A tyrosine in a loop between helices marked this site on the target, a BadM/Rrf2 family transcriptional regulator from Thermoactinomycetaceae. The site also took in a tryptophan beside an acidic pair, and a helix presenting leucine among charged and polar residues. The binder was a 118-residue nanobody, numbered here sequentially along its chain. Nothing was measured experimentally; all structures and binding effects were computational predictions.

Target sequence: MNSDFSLAVHSLLLLAHHSEQMITSDVIAASACVHPVRARKILSLLCKNHYICSKEGAGGGFFLAKHATDIWLDELYQLISTGSLKPKCPKRNDDCLIGSNIEHVLEGIFSEAEKQVVKFLNGYNIADVLKLIKQEQN

Starting nanobody: QVQLVESGGGLVQPGGSLRLSCVASGFTVSDYHMNWFRQAPGKEREFVAGVLMLRGTTYYADSVKGRFTVSRDDAKNTVYLQMNSLKPEDTGVYYCKRNPTRYEPELWGQGTQVTVSS

In the starting model, the nanobody's CDR1 met the target's Gly123 and Tyr124, and CDR2 lay against Phe120 and the helix carrying Lys131, Leu132 and Gln135. CDR3 reached the target's Trp72, Asp74, Glu75, Asn122 and Gly123.

For binding to the target, R102V in CDR3 was predicted to be detrimental. The arginine had lain against the target's Trp72, formed salt bridges with Asp74 and Glu75, and hydrogen-bonded backbone to backbone with Asn122. Valine has neither the reach nor the charge for that acidic patch, which probably explains why the variant could not be placed with confidence.

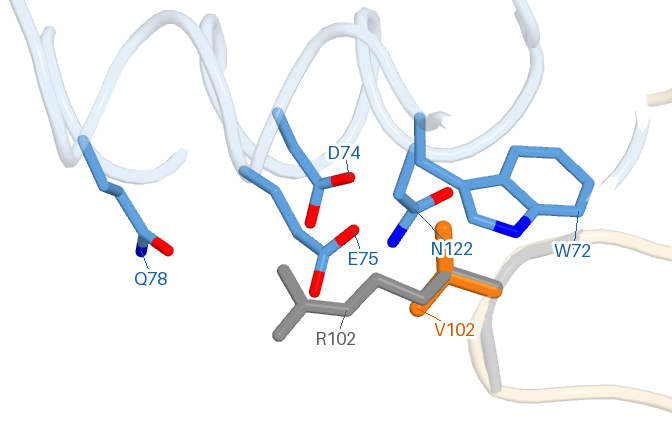
R102V laid onto the earlier pose near Trp72, Asp74, Glu75 and Asn122, with the old side chain gray, the new one orange and target residues blue. Dashes in these pictures mark polar contacts in a single prediction; the description keeps to bonds found in a majority of the models.

With Y59L introduced in CDR2, the predicted affinity held steady. Leucine kept the tyrosine's contacts with the target's Lys131 and Gln135 and added Leu132, while the nanobody's framework Phe47 came against Lys131. The aromatic ring seemed dispensable, but the design kept Tyr59.

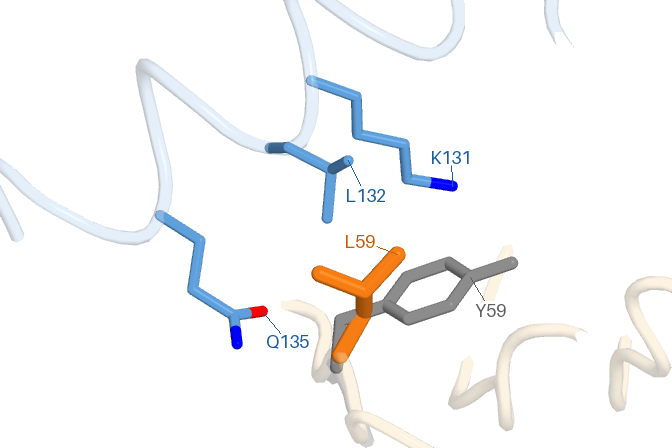
Y59L beside the target's Lys131, Leu132 and Gln135.

Versus the starting design, L52F in CDR2 was predicted to bind better. Leucine had reached only the target's Leu132, whereas phenylalanine also covered Asp128 and Lys131, and the nanobody's Thr57 joined it against Leu132. The broad ring probably suited a helix face where a leucine and the aliphatic stem of a lysine offer nonpolar surface. This became the best design so far.

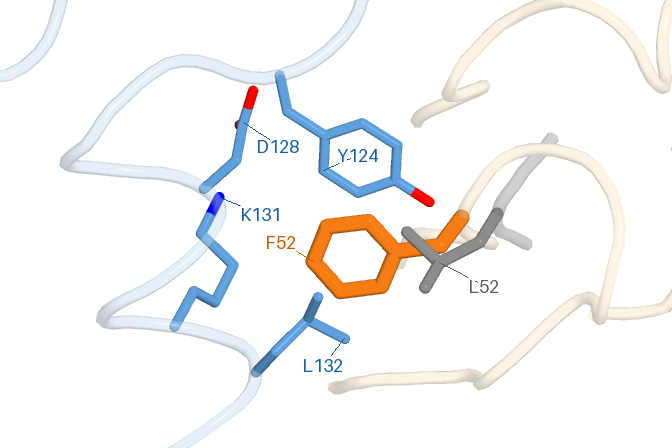
L52F among the target's Tyr124, Asp128, Lys131 and Leu132.

The pair F52L+Y103S was predicted to be very detrimental, and it left no reliable pose. It gave up the phenylalanine on the target's helix together with a CDR3 tyrosine that had rested on the target's Asn122. Since the starting design had docked with Leu52, the serine was the likelier reason the pose was lost.

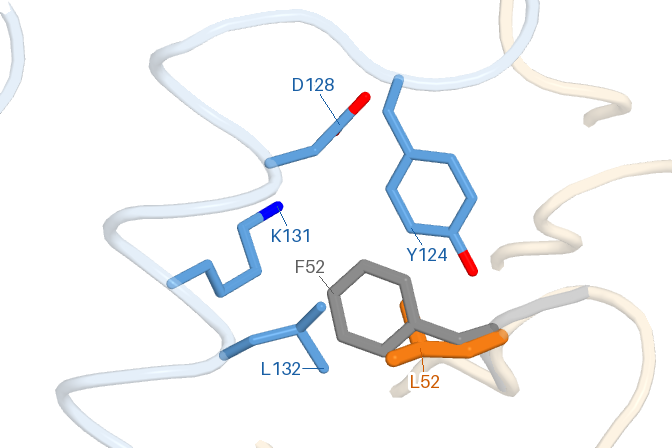
F52L laid onto the earlier pose, with the target's Tyr124, Asp128, Lys131 and Leu132.

With H33P introduced in CDR1, the computed affinity fell sharply. Histidine had hydrogen-bonded to the backbone of the target's Gly123 and leaned on Tyr124. Proline cannot donate a hydrogen bond and also constrains the main chain, and either could explain why no convincing complex emerged.

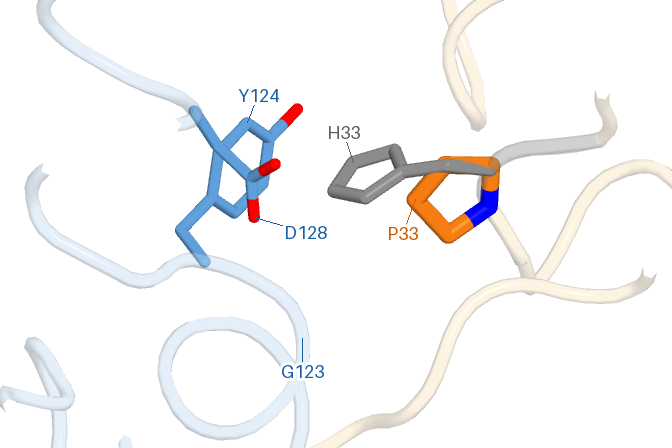
H33P laid onto the earlier pose near the target's Gly123, Tyr124 and Asp128.

Against the best design so far, H33N+M53P was predicted to bind far worse, again without a dependable pose. The nanobody's Met53, which began on the target's Phe120, had by now settled against Gly123 and Tyr124, so both changes disturbed contacts with the same loop. Asparagine can donate a hydrogen bond but lacks histidine's ring, and proline may have distorted CDR2. Their effects could not be separated.

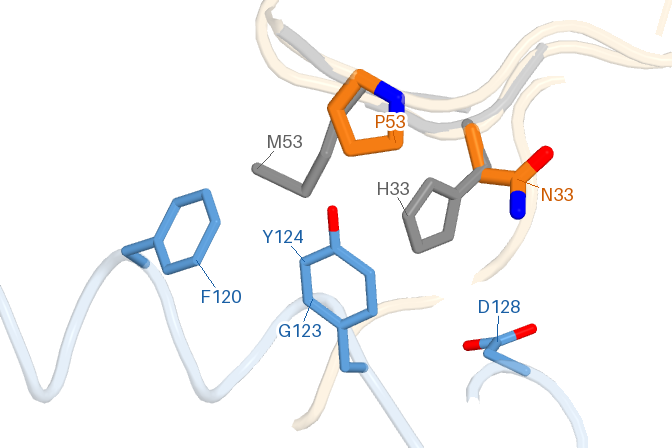
H33N+M53P laid onto the earlier pose, with the target's Phe120, Gly123, Tyr124 and Asp128.

F52N was detrimental to predicted binding. Where the ring had spanned the target's Asp128, Lys131 and Leu132, asparagine only grazed Leu132, and the nanobody's Thr57 lost its contact there too. A new salt bridge from the nanobody's Asp31 to the target's Lys119 did not compensate. Phenylalanine, leucine and asparagine together suggested that broad nonpolar coverage mattered here.

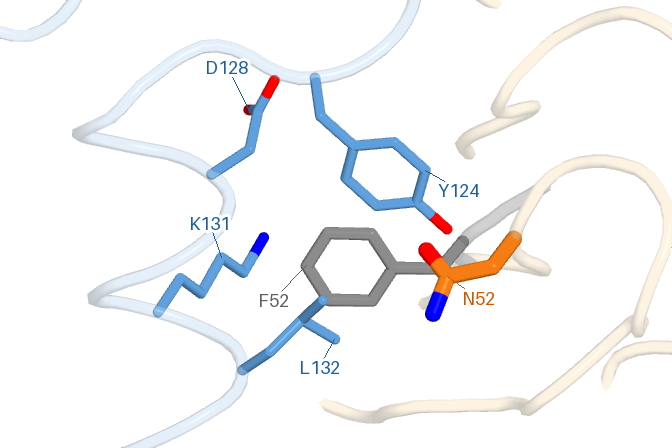
F52N facing the target's Tyr124, Asp128, Lys131 and Leu132.

With M53T introduced, the predicted affinity rose. Methionine had simply rested against the target's Gly123 and Tyr124. Threonine made a hydrogen bond to Tyr124, and the backbone of the nanobody's Leu54 gained one to the same residue. A short polar side chain apparently let CDR2 exchange flexible packing for more directional contacts. Thr53 was carried forward alongside Phe52.

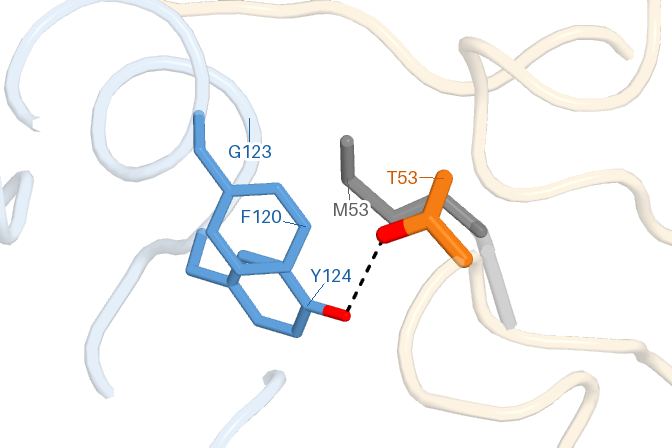
M53T near the target's Phe120, Gly123 and Tyr124.

Compared with that design, N99D in CDR3 was predicted to bind worse. Asparagine had only brushed the target's Asp128, and the variant docked differently, with the aspartate just reaching the target's Thr82. Repulsion from Asp128 was a plausible cause, although such faint contacts could not establish it.

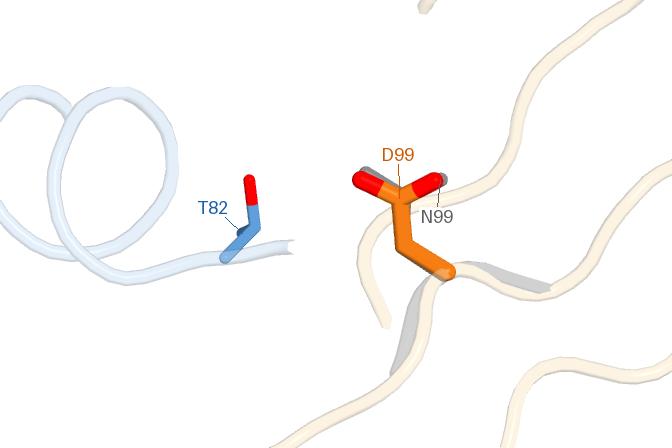
N99D near the target's Thr82, with the old binder laid onto the new pose.

For modelled binding, Y103D was strongly detrimental, and no trustworthy pose remained. It replaced the ring lying on the target's Asn122 with a short carboxylate, in a loop that already faced acidic residues. Charge may have contributed, but the earlier result with neutral serine suggested that losing the ring was a problem in itself.

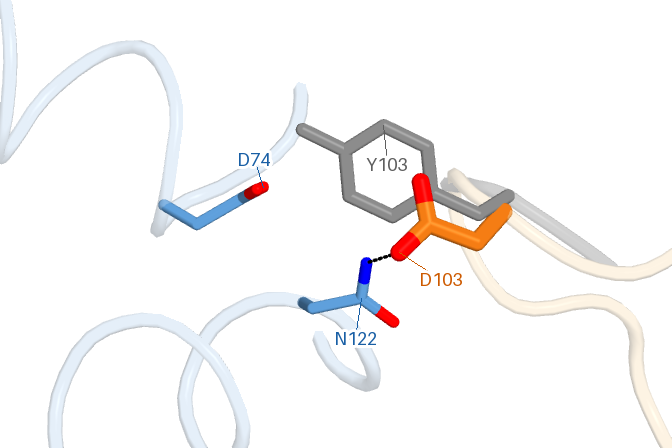
Y103D with the target's Asp74 and Asn122.

When P100V was introduced, the predicted affinity dropped steeply and the docking became uncertain. This CDR3 proline had only skimmed the target's Trp72 and Gly123, so lost contacts hardly explained the result. A branched side chain may have crowded the loop or altered its shape.

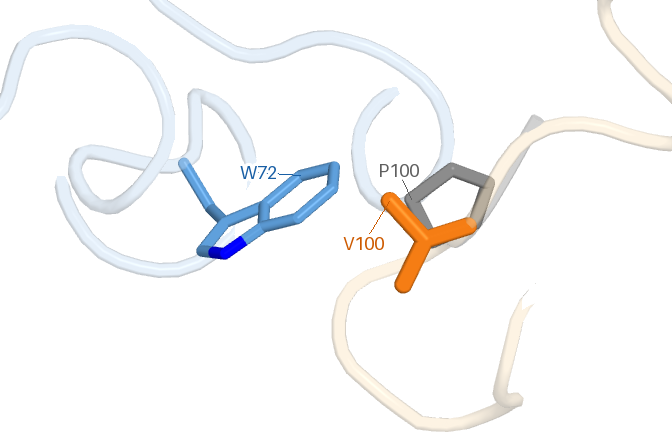
P100V beside the target's Trp72.

Versus the best design so far, G56D+Y59T in CDR2 was predicted to bind better. Position 56 made no persistent target contact as either glycine or aspartate, and Thr59 retained the tyrosine's contacts with the target's Lys131 and Gln135. The nanobody's Phe47 came against Lys131, and its Thr58 backbone gained a hydrogen bond to Gln135. The Phe47 contact had also appeared with the neutral Y59L, so the hydrogen bond was the more distinctive gain. Neither change could be credited alone, and both were kept.

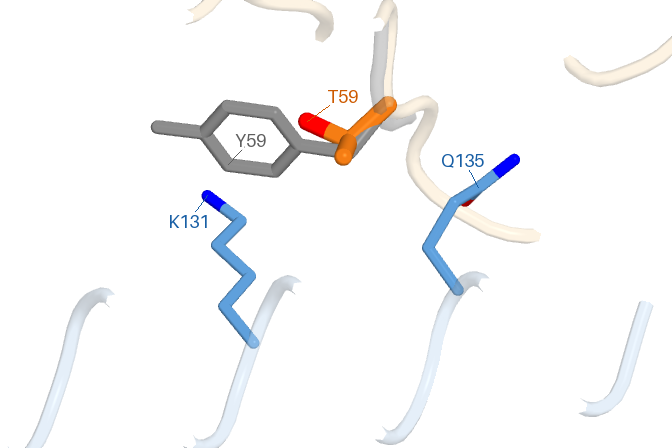
Y59T against the target's Lys131 and Gln135.

For binding, T57L+T101D was predicted to be very detrimental. In CDR2, leucine lay on the target's Leu132 as threonine had. In CDR3, Thr101 had fitted against the target's Asn122 and Gly123, but aspartate only grazed them and Trp72, although the nanobody's Arg102 gained packing on Asp74. The loosened fit cast suspicion on the aspartate, without clearing the leucine.

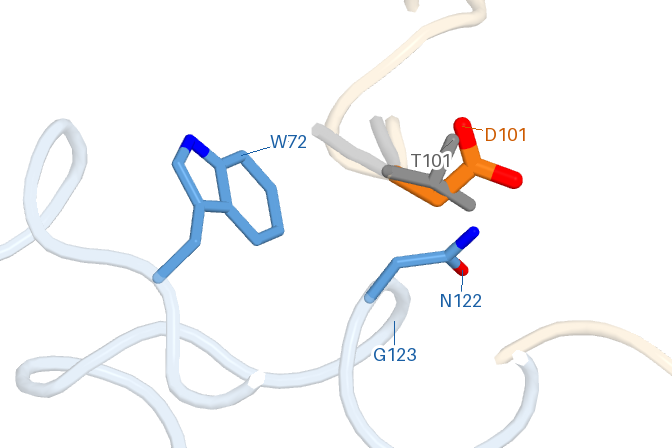
T101D near the target's Trp72, Asn122 and Gly123.

With T101D+R102T introduced, the computed affinity fell a long way, and no credible pose was found. Besides disturbing the Thr101 contacts, this removed an arginine that paired with the target's Asp74 and Glu75, lay on Trp72 and by now hydrogen-bonded to Gln78. Trading a positive charge for a negative one near an acidic patch was probably unfavorable, though the blame could not be divided.

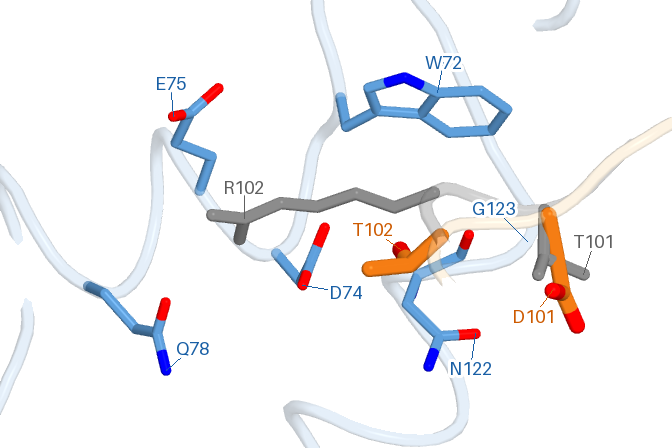
T101D+R102T laid onto the earlier pose, with the target's Trp72, Asp74, Glu75, Gln78, Asn122 and Gly123.

Relative to the best design so far, P100A was predicted to bind about equally well. Proline was by then resting on the target's Trp72, whereas alanine made only glancing contact with Trp72 and Gly123. Set beside the valine result, this suggested that a compact, unbranched residue mattered more than the proline ring itself. Pro100 stayed.

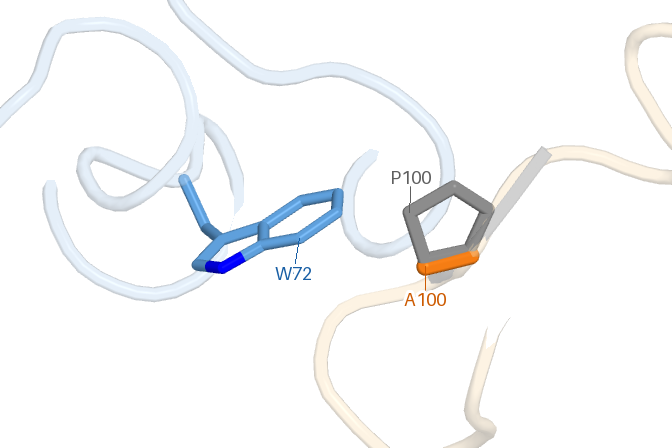
P100A next to the target's Trp72.

L54G in CDR2 was detrimental to computed binding. Leucine had both lain against the target's Tyr124 and hydrogen-bonded to it through the backbone, while glycine held no lasting contact. The nanobody's Thr53 traded its side-chain hydrogen bond for a backbone bond and packing on Tyr124, and Arg102 gained packing on the target's Asp74, but these did not make up the loss. The leucine probably both covered the tyrosine and steadied the loop.

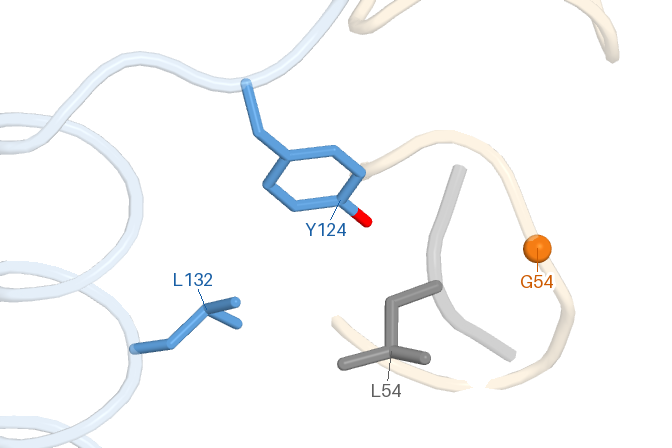
L54G with the target's Tyr124 and Leu132.

With T101L introduced, the predicted affinity fell sharply. Leucine kept contact with the target's Asn122 but lost Gly123, the pose shifted, and the nanobody's Thr58 lost its backbone hydrogen bond to the target's Gln135. Together with the aspartate variants, this suggested a snug spot suited to threonine's size and neutral hydroxyl, where a poor fit could disturb CDR2 as well.

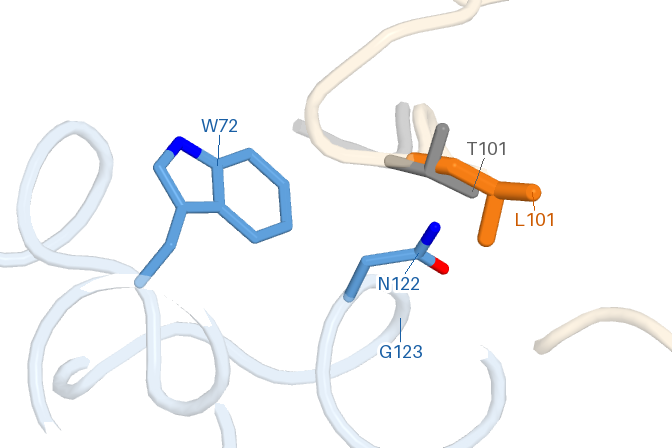
T101L near the target's Trp72, Asn122 and Gly123.

The best design overall carried L52F+M53T+G56D+Y59T, all in CDR2. It was predicted to bind far better than the start, although its modelled interface was only moderately certain.

Final nanobody: QVQLVESGGGLVQPGGSLRLSCVASGFTVSDYHMNWFRQAPGKEREFVAGVFTLRDTTTYADSVKGRFTVSRDDAKNTVYLQMNSLKPEDTGVYYCKRNPTRYEPELWGQGTQVTVSS

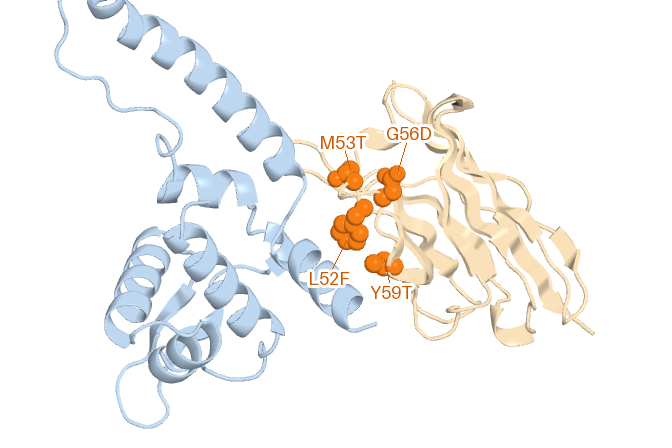
The final complex, with the target pale blue, the binder pale orange and side chains that differ from the start shown as orange spheres.

Taken together, the predictions favored a binder that held the target's Asn122–Tyr124 stretch from several sides. That meant histidine at nanobody position 33 to bond with the Gly123 backbone, a small hydroxyl side chain at 53 and a leucine at 54 to engage Tyr124, and threonine at 101 and tyrosine at 103 against Asn122. They also favored a long, positively charged side chain at 102, lying on the target's Trp72 and reaching Asp74 and Glu75. On the target's helix, they preferred an aromatic ring at nanobody position 52 to cover Asp128, Lys131 and Leu132. Position 59 needed no ring, and threonine there did well in company with Asp56.

The predictions argued against acidic residues at nanobody positions 99 and 103, and probably at 101, and against leucine at 101 or valine at 100, where proline or alanine sufficed. They likewise disfavored proline at 33, and short replacements that stripped the contacts made by positions 52, 54, 102 and 103.